Designing a minibinder against a halobacterial ArsR family regulator

The target is an ArsR family transcriptional regulator from Halobacteria, or possibly one domain of it. Its site combines a helical surface, including tryptophans and glutamates, with an adjoining stretch of loop and strand. All structures and binding effects here are inferred by computation, not observed.

Target sequence: MSDDRLYRALASTRRRRLLWLLLEEGRYPVEEAVSVLLGWDVSSAGGMKTPEDRRRLVIELVHVHLPLLEEAGIVSYDRKGGFVELEPLDPPVEALIRQTVGSDPSTL

Starting binder, 78 residues: MKKLSKEEVEKIVEEALNYVEEKMKEDVEFFKEKGLKYKAQIYYFKNKDNLLIVGGVPFKDKDGEEGWLFVAVVKRLN

A model of the two together, with the target as the first chain:
Amino acid sequence: MSDDRLYRALASTRRRRLLWLLLEEGRYPVEEAVSVLLGWDVSSAGGMKTPEDRRRLVIELVHVHLPLLEEAGIVSYDRKGGFVELEPLDPPVEALIRQTVGSDPSTL
Amino acid sequence: MKKLSKEEVEKIVEEALNYVEEKMKEDVEFFKEKGLKYKAQIYYFKNKDNLLIVGGVPFKDKDGEEGWLFVAVVKRLN
């Protein structure tokens, strides 16, 4: 995997948060991931999300984030089953992802 | 401060979960979930370093539009 593809994959808060989730879960339903990411946008004070907010996130995830992560070889997206799964990663690559995701305040 | 005891971690987790649950109860009572096909849900993720809890309560406004009220707690555990 080239450094450029990996850097690009990790350059989005949405993608880092999704990867944080997948690092622990391995495989996760996309529909549920949308709910988690929508909720993660709010603060501990809480916030409202509309059907338009959800639809916009679904569009971004399906058309931008998941394809970019697949192209980088980091995840596989089962469109018919509606699941995203973390690919087996070379240990140095996995370590870099864990470090980047875990150390970025905007991710957590 | 870099290392938390097992008891300190357990207290952080319990307080975060209680906070999310209490906020969800307030939202449910305020909006009354009548006729919704979706129910309140809590998403819980924990590893050795971090905790994420996301609670969501669906609601329907007076115009019939459905939405969600969310609350999220993120905590470091190390």

The binder presents three strands and a helix to the site. Each design modifies the current lead, initially the starting binder. Replaced residues are always the binder's, and the residues they touch are the target's.

Design 1. Lys60 to Thr changes a second-strand residue without steady target contact, and Gly67 to Asn a third-strand residue grazing Lys49 and Pro51. Introducing the pair is predicted to raise binding. Asn67 also brushes Met48 and Thr50, while binder Lys23 gains a hydrogen bond to the Ala45 backbone and binder Phe70 reaches Ser35. Replacing flexible glycine may steady the strand, though neither replacement is isolated. Both carry forward in the new lead.

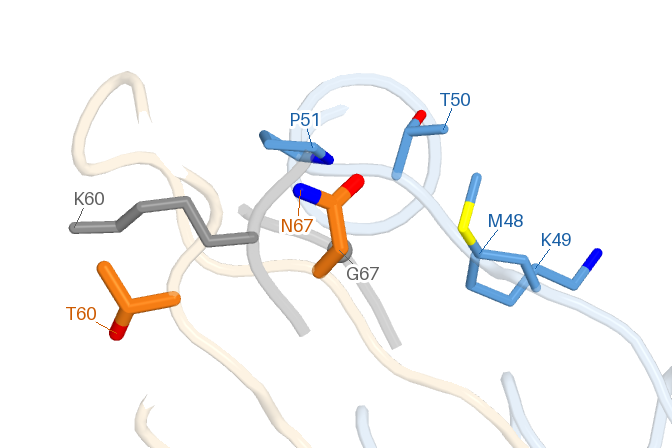
Gly67 to Asn and Lys60 to Thr are shown with target Met48 through Pro51, with old side chains gray, new ones orange and target residues blue. Throughout, dashed lines are the polar contacts of just the one model drawn; some don't hold up in repeat predictions, and the text doesn't count them.

Design 2. Gln41 to Lys, Lys46 to Gln and Val73 to Ala alter peripheral positions: Gln41 has no steady contact, Lys46 grazes Glu24, and Val73 grazes Ser44. This variant is predicted to be a far weaker binder than the current lead. No reliable binding arrangement emerges, and such faint original contacts do not explain why.

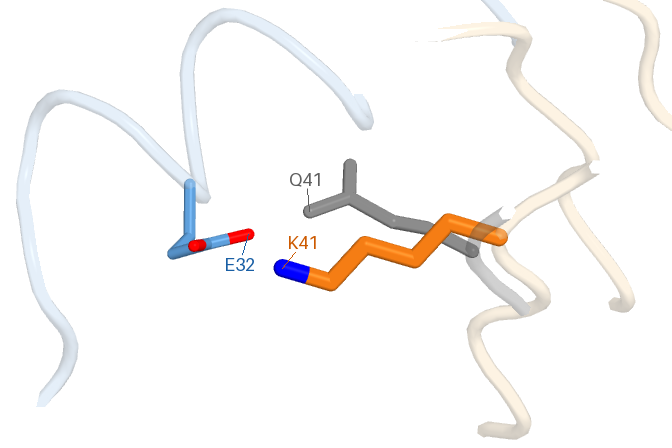
Gln41 to Lys is shown with target Glu32.

Design 3. Leu52 to Trp, Phe70 to Asn and Val74 to Trp change the sheet's nonpolar face. Leu52 rests against Trp20 and Trp40, and Val74 against Leu108. Phe70 lies across Ser35, Leu38, Gly39, Val42 and Lys49, with its backbone hydrogen-bonded to that of Gly47. Put simply, the binder is expected to stick far less tightly. Its placement becomes uncertain; the tryptophans may crowd the interface, while asparagine offers little nonpolar surface.

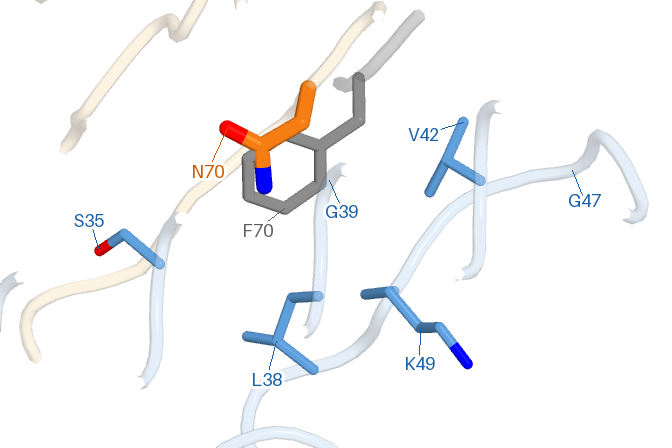
Phe70 to Asn is shown with target Ser35, Leu38, Gly39, Val42, Gly47 and Lys49.

Design 4. Leu52 to Val shortens the side chain meeting Trp20 and Trp40, while Phe59 to His and Leu69 to Ile change residues lying against Met48. With these in place, predicted binding is much worse. No dependable complex is found. Valine may fall short of the tryptophans, and polar histidine may suit methionine less well than phenylalanine does.

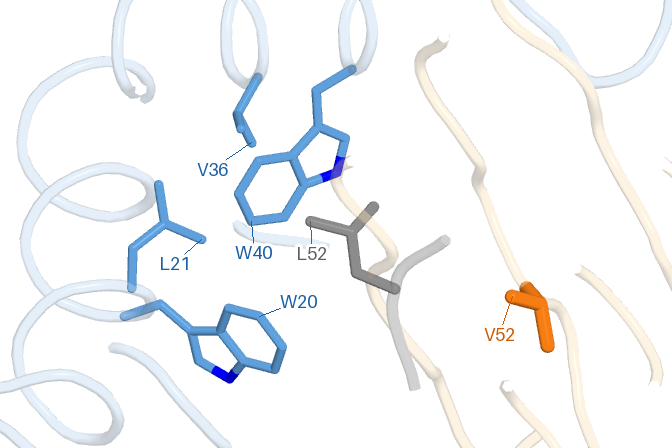
Leu52 to Val is overlaid on the lead's pose, with target Trp20, Leu21, Val36 and Trp40.

Design 5. Phe45 to His replaces a first-strand ring contacting Trp20, Leu21, Glu25, Tyr28 and Val36. It comes with Leu52 to Met, beside the tryptophans, and Asn67 to Leu, which lightly touches Met48 through Pro51. The binder carrying them greatly underperforms the current lead in predicted binding. Its pose is unresolved, perhaps because a smaller, more polar ring serves that largely hydrophobic patch poorly.

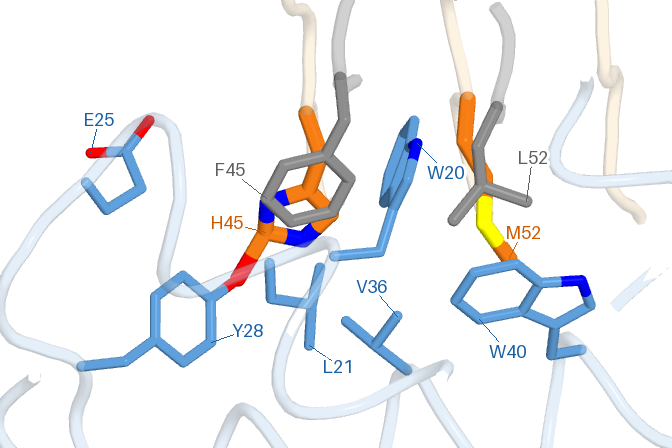
Phe45 to His and Leu52 to Met are shown with target Trp20, Leu21, Glu25, Tyr28, Val36 and Trp40.

Design 6. Tyr43 to Gln replaces a residue that hydrogen-bonds to Glu32 and lies against Ser35 and Val36. Asn47 to Leu replaces a hydrogen-bond partner of Glu24, and Glu65 to Pro a residue resting on Pro51. Introducing these is predicted to lower binding sharply. The model cannot place the binder reliably. Leucine cannot hydrogen-bond through its side chain, glutamine lacks tyrosine's broad ring, and proline may distort the strand.

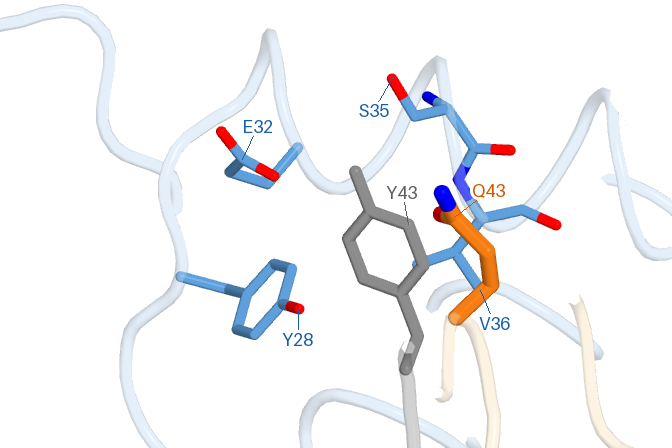
Tyr43 to Gln is overlaid on the lead's pose, with target Tyr28, Glu32, Ser35 and Val36.

Design 7. Glu29 to Asp shortens a helix residue without steady target contact, and Leu69 to Tyr enlarges a partner of Met48. This variant is a much weaker binder in the prediction. Tyr69 keeps Met48 and adds Gly46 and Gly47, but binder Tyr43 loses its hydrogen bond to Glu32. The larger ring may disturb the fit, or aspartate may weaken the helix. Extra contacts need not mean a better interface.

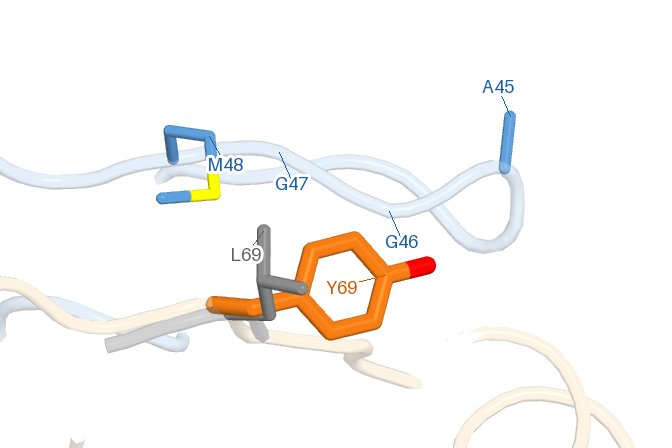
Leu69 to Tyr is shown with target Ala45, Gly46, Gly47 and Met48.

Design 8. Leu52 to Met changes the contact with Trp20 and Trp40, and Glu66 to Lys reverses a charge that grazes Pro51. In short, the binder is predicted to hold much less tightly. No trustworthy pose remains. Flexible methionine may fit the tryptophans less snugly than branched leucine, although the charge reversal could also be responsible.

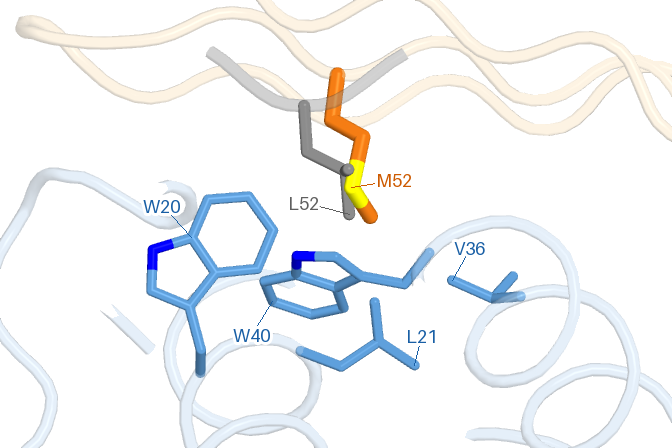
Leu52 to Met is shown with target Trp20, Leu21, Val36 and Trp40.

Design 9. Leu52 to Val, Leu69 to His and Val71 to Thr alter the contacts with the tryptophans, Met48 and Ser44, respectively. With all three in place, modelled binding is far worse. The binder finds no convincing position. Each replacement shrinks a nonpolar side chain or adds polarity, so weaker hydrophobic packing is a plausible cause.

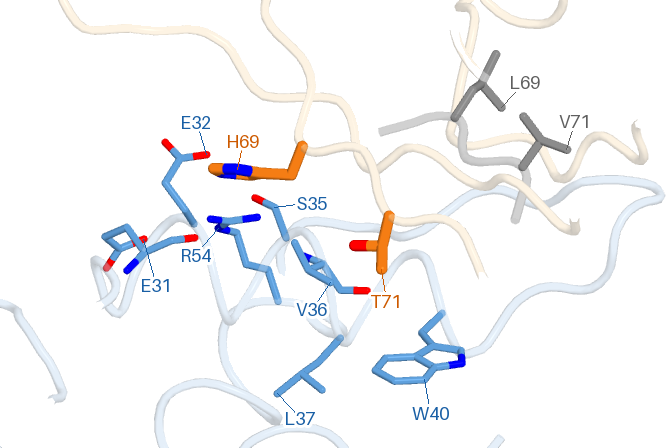
Val71 to Thr and Leu69 to His are overlaid on the lead's pose, with target residues including Glu32, Ser35, Val36, Trp40 and Arg54.

Design 10. Lys23 to Met replaces the helix residue hydrogen-bonded to the Ala45 backbone, and Asn47 to Lys the residue bonded to Glu24. The resulting binder falls far below the current lead in predicted binding. Its docking is uncertain. Methionine cannot donate the Ala45 bond, but lysine could in principle pair with glutamate, so its part is unclear.

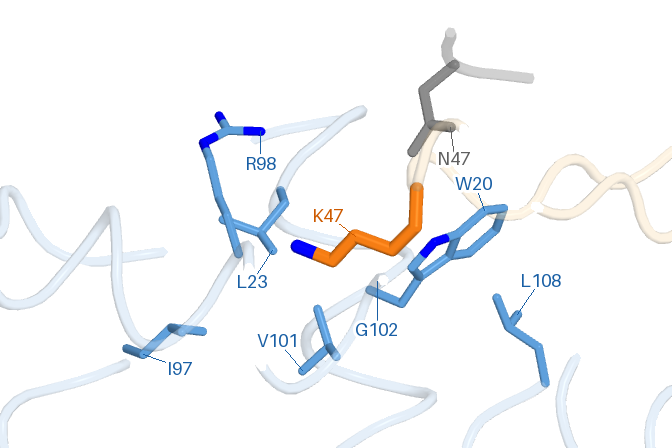
Asn47 to Lys is overlaid on the lead's pose, with target residues including Trp20, Arg98, Gly102 and Leu108.

Design 11. Tyr19 to Leu replaces a helix residue hydrogen-bonded to the Ser44 backbone. Tyr43 to Lys alters the partner of Glu32, and Phe70 to Pro the residue spanning Leu38 and Val42 and pairing with Gly47. Introducing them is expected to lower binding greatly. No clear pose results. Three aromatic rings are gone, and proline lacks the backbone NH used in strand pairing.

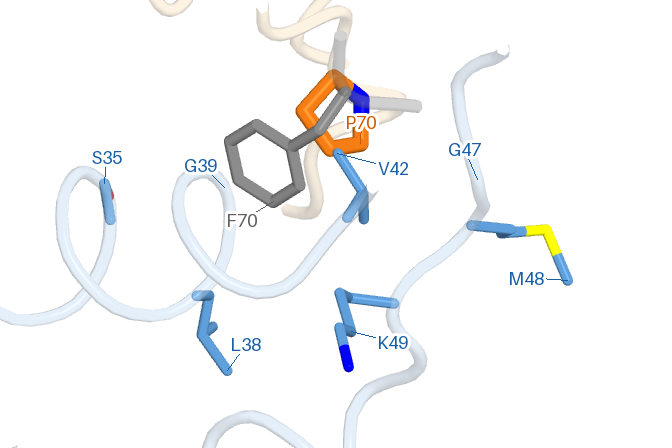
Phe70 to Pro is shown with target residues including Leu38, Val42, Gly47 and Lys49.

Design 12. Asn47 to Ser shortens the partner of Glu24, Asn50 to Gly removes a side chain lying against Trp20 and Leu108, and Gly56 to Ser changes a second-strand position without steady contact. This variant is predicted to be a stronger binder than the current lead. Ser47 now hydrogen-bonds to Trp20 while still touching Glu24, and Gly50 only skims its neighbors. Binder Asp49 gains contact with Gly102, and binder Trp68 with Pro51. Smaller residues may let this turn settle against Trp20, though credit belongs to the set. All three carry forward in the new lead.

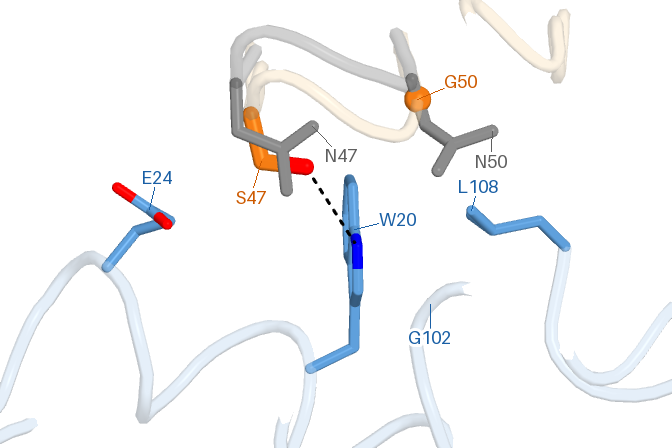
Asn47 to Ser and Asn50 to Gly are shown with target Trp20, Glu24, Gly102 and Leu108.

Design 13. Phe45 to Ile replaces the ring on the patch around Leu21 and Tyr28, and Gly50 to Leu adds bulk beside Trp20 and Leu108. Put simply, the binder is predicted to stick much less tightly. Its position is no longer well defined. Isoleucine may cover too little of the patch, and leucine may strain the turn.

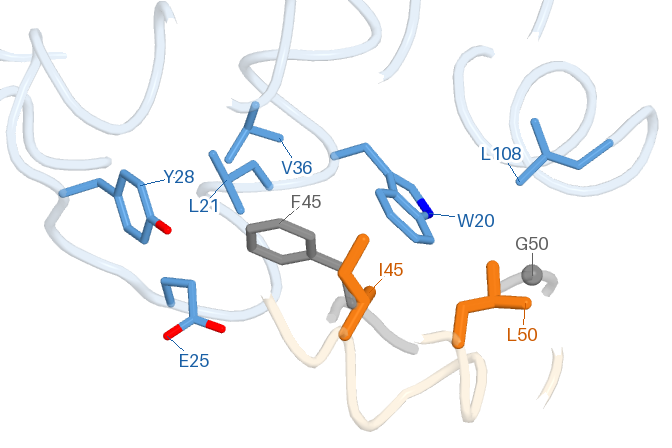
Phe45 to Ile and Gly50 to Leu are shown with target Trp20, Leu21, Glu25, Tyr28, Val36 and Leu108.

Design 14. Lys23 to Arg changes a residue that now only grazes Ser44 and Ala45, and Ser47 to Arg replaces the hydrogen-bond partner of Trp20. With these in place, predicted binding is about the same. Arg23 hydrogen-bonds to the Ser44 and Ala45 backbones, and Arg47 forms a salt bridge with Glu25. Binder Asp49 takes over the Trp20 hydrogen bond but leaves Gly102. Gains and losses may cancel, and the lead is unchanged.

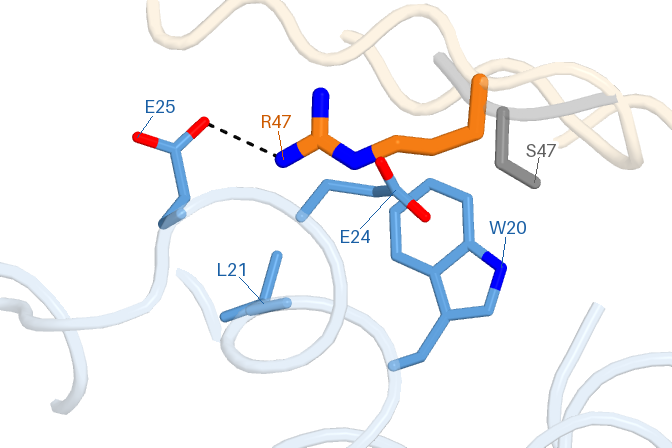
Ser47 to Arg is shown with target Trp20, Leu21, Glu24 and Glu25.

Design 15. Phe59 to Met changes a partner of Met48, and Phe70 to Met the ring over Leu38, Gly39 and Val42. The binder carrying both is computed to bind far less well than the current lead. It has no reliable pose. Methionine is also nonpolar, so a flat, rigid ring may matter at one or both positions.

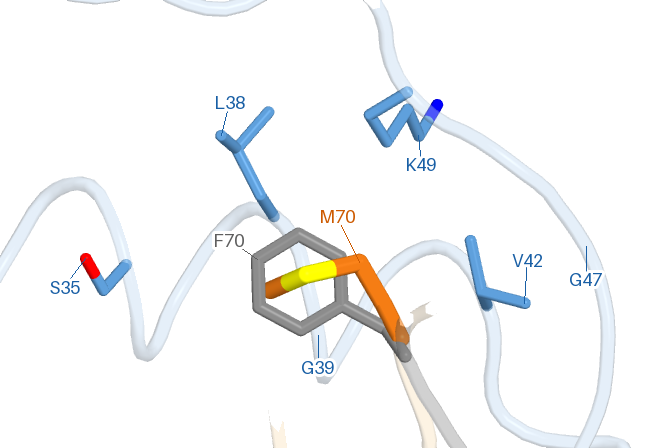
Phe70 to Met is shown with target Ser35, Leu38, Gly39, Val42, Gly47 and Lys49.

Design 16. Gly50 to Trp adds a large ring near Trp20 and Leu108, and Val74 to Gln makes a contact with Trp40 and Leu108 polar. Introducing them is predicted to lower binding steeply. The binder shifts, and neither new residue touches the target steadily. Binder Tyr19 loses Ser44, and Ser47 loses its Trp20 hydrogen bond. Crowding at the turn or lost nonpolar packing could explain the move.

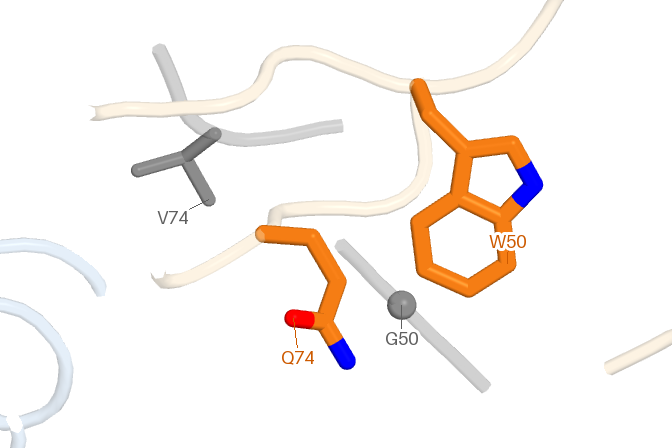
Val74 to Gln and Gly50 to Trp are shown with old and new binders superimposed, and no target residue near enough to draw.

Design 17. Asp49 to Tyr changes the loop residue on Gly102, Leu69 to Val a partner of Met48, and Phe70 to Gln the ring reaching from Ser35 to Lys49. This variant is predicted to be a far weaker binder. Tyr49 and Val69 keep their partners. Gln70 retains Leu38, Gly39 and the Gly47 backbone bond but loses Ser35, Val42 and Lys49, while binder Ser47 leaves Trp20. Backbone pairing alone appears insufficient.

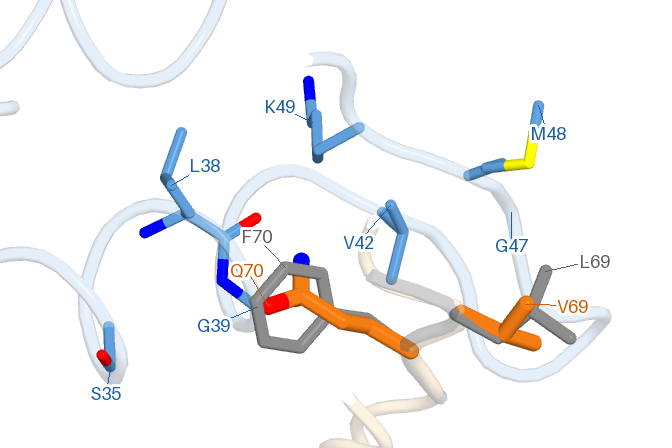
Phe70 to Gln and Leu69 to Val are shown with target residues including Ser35, Leu38, Val42, Gly47, Met48 and Lys49.

Design 18. Glu66 to Leu, Asn67 to Tyr and Arg76 to Leu replace polar third-strand residues. They lightly touch, respectively, Pro51, the stretch from Met48 to Pro51, and the tail from Gly102 to Leu108. Simply put, the binder is expected to stick far less tightly. No credible pose is found. These light contacts explain little, though exposed edges may prefer polar side chains.

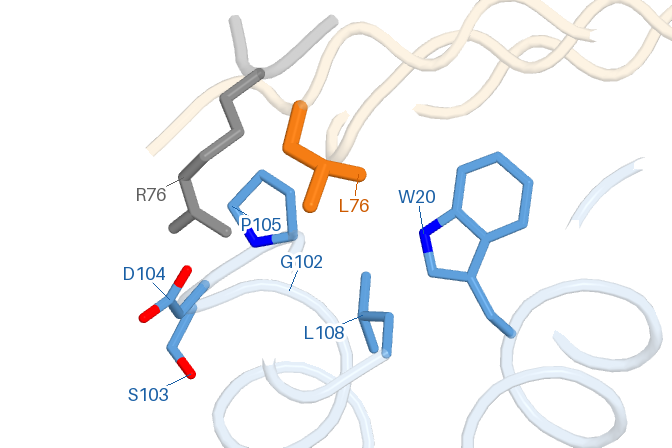
Arg76 to Leu is shown with target Trp20, Gly102 through Pro105, and Leu108.

The best overall is design 12, which combines Asn47 to Ser, Asn50 to Gly and Gly56 to Ser with the earlier Lys60 to Thr and Gly67 to Asn. It is predicted to bind far better than the starting binder, through a confidently modelled interface.

Final sequence: MKKLSKEEVEKIVEEALNYVEEKMKEDVEFFKEKGLKYKAQIYYFKSKDGLLIVGSVPFTDKDGEENWLFVAVVKRLN

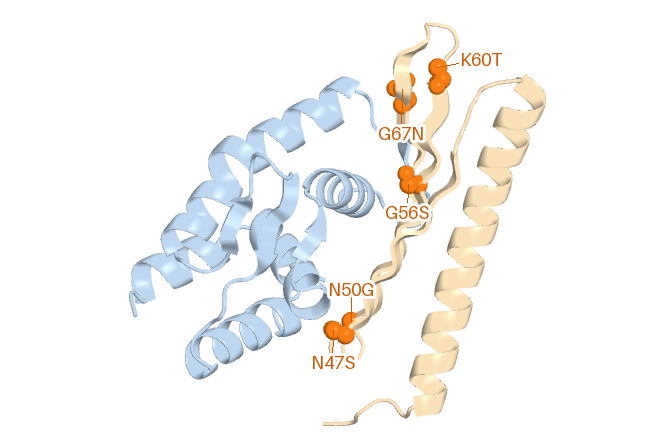
The final complex has the target pale blue, the binder pale orange, and side chains differing from the start as orange spheres.

What does this target want? Replacements always came in groups, so preferences at single positions are inferences. The predictions favor backbone pairing of binder Trp68 and Phe70 with target Lys49 and Gly47, supported by broad nonpolar packing. They favor binder phenylalanines at 45, against target Trp20, Leu21 and Tyr28, and at 70, over target Leu38 and Val42. Binder Leu52 and Val74 suit the surface around target Trp40, and binder Phe59 and Leu69 suit target Met48. Binder Tyr19 and Tyr43 supply hydrogen bonds to the target's Ser44 backbone and Glu32.

Near target Trp20, the predictions favor binder Gly50 and Ser47, with Arg47 tolerated alongside Arg23. They disfavor bulk at binder position 50, resizing Leu52, removing the aromatic rings, adding polarity to the nonpolar contacts, putting proline in the pairing strand, and making the polar edges hydrophobic.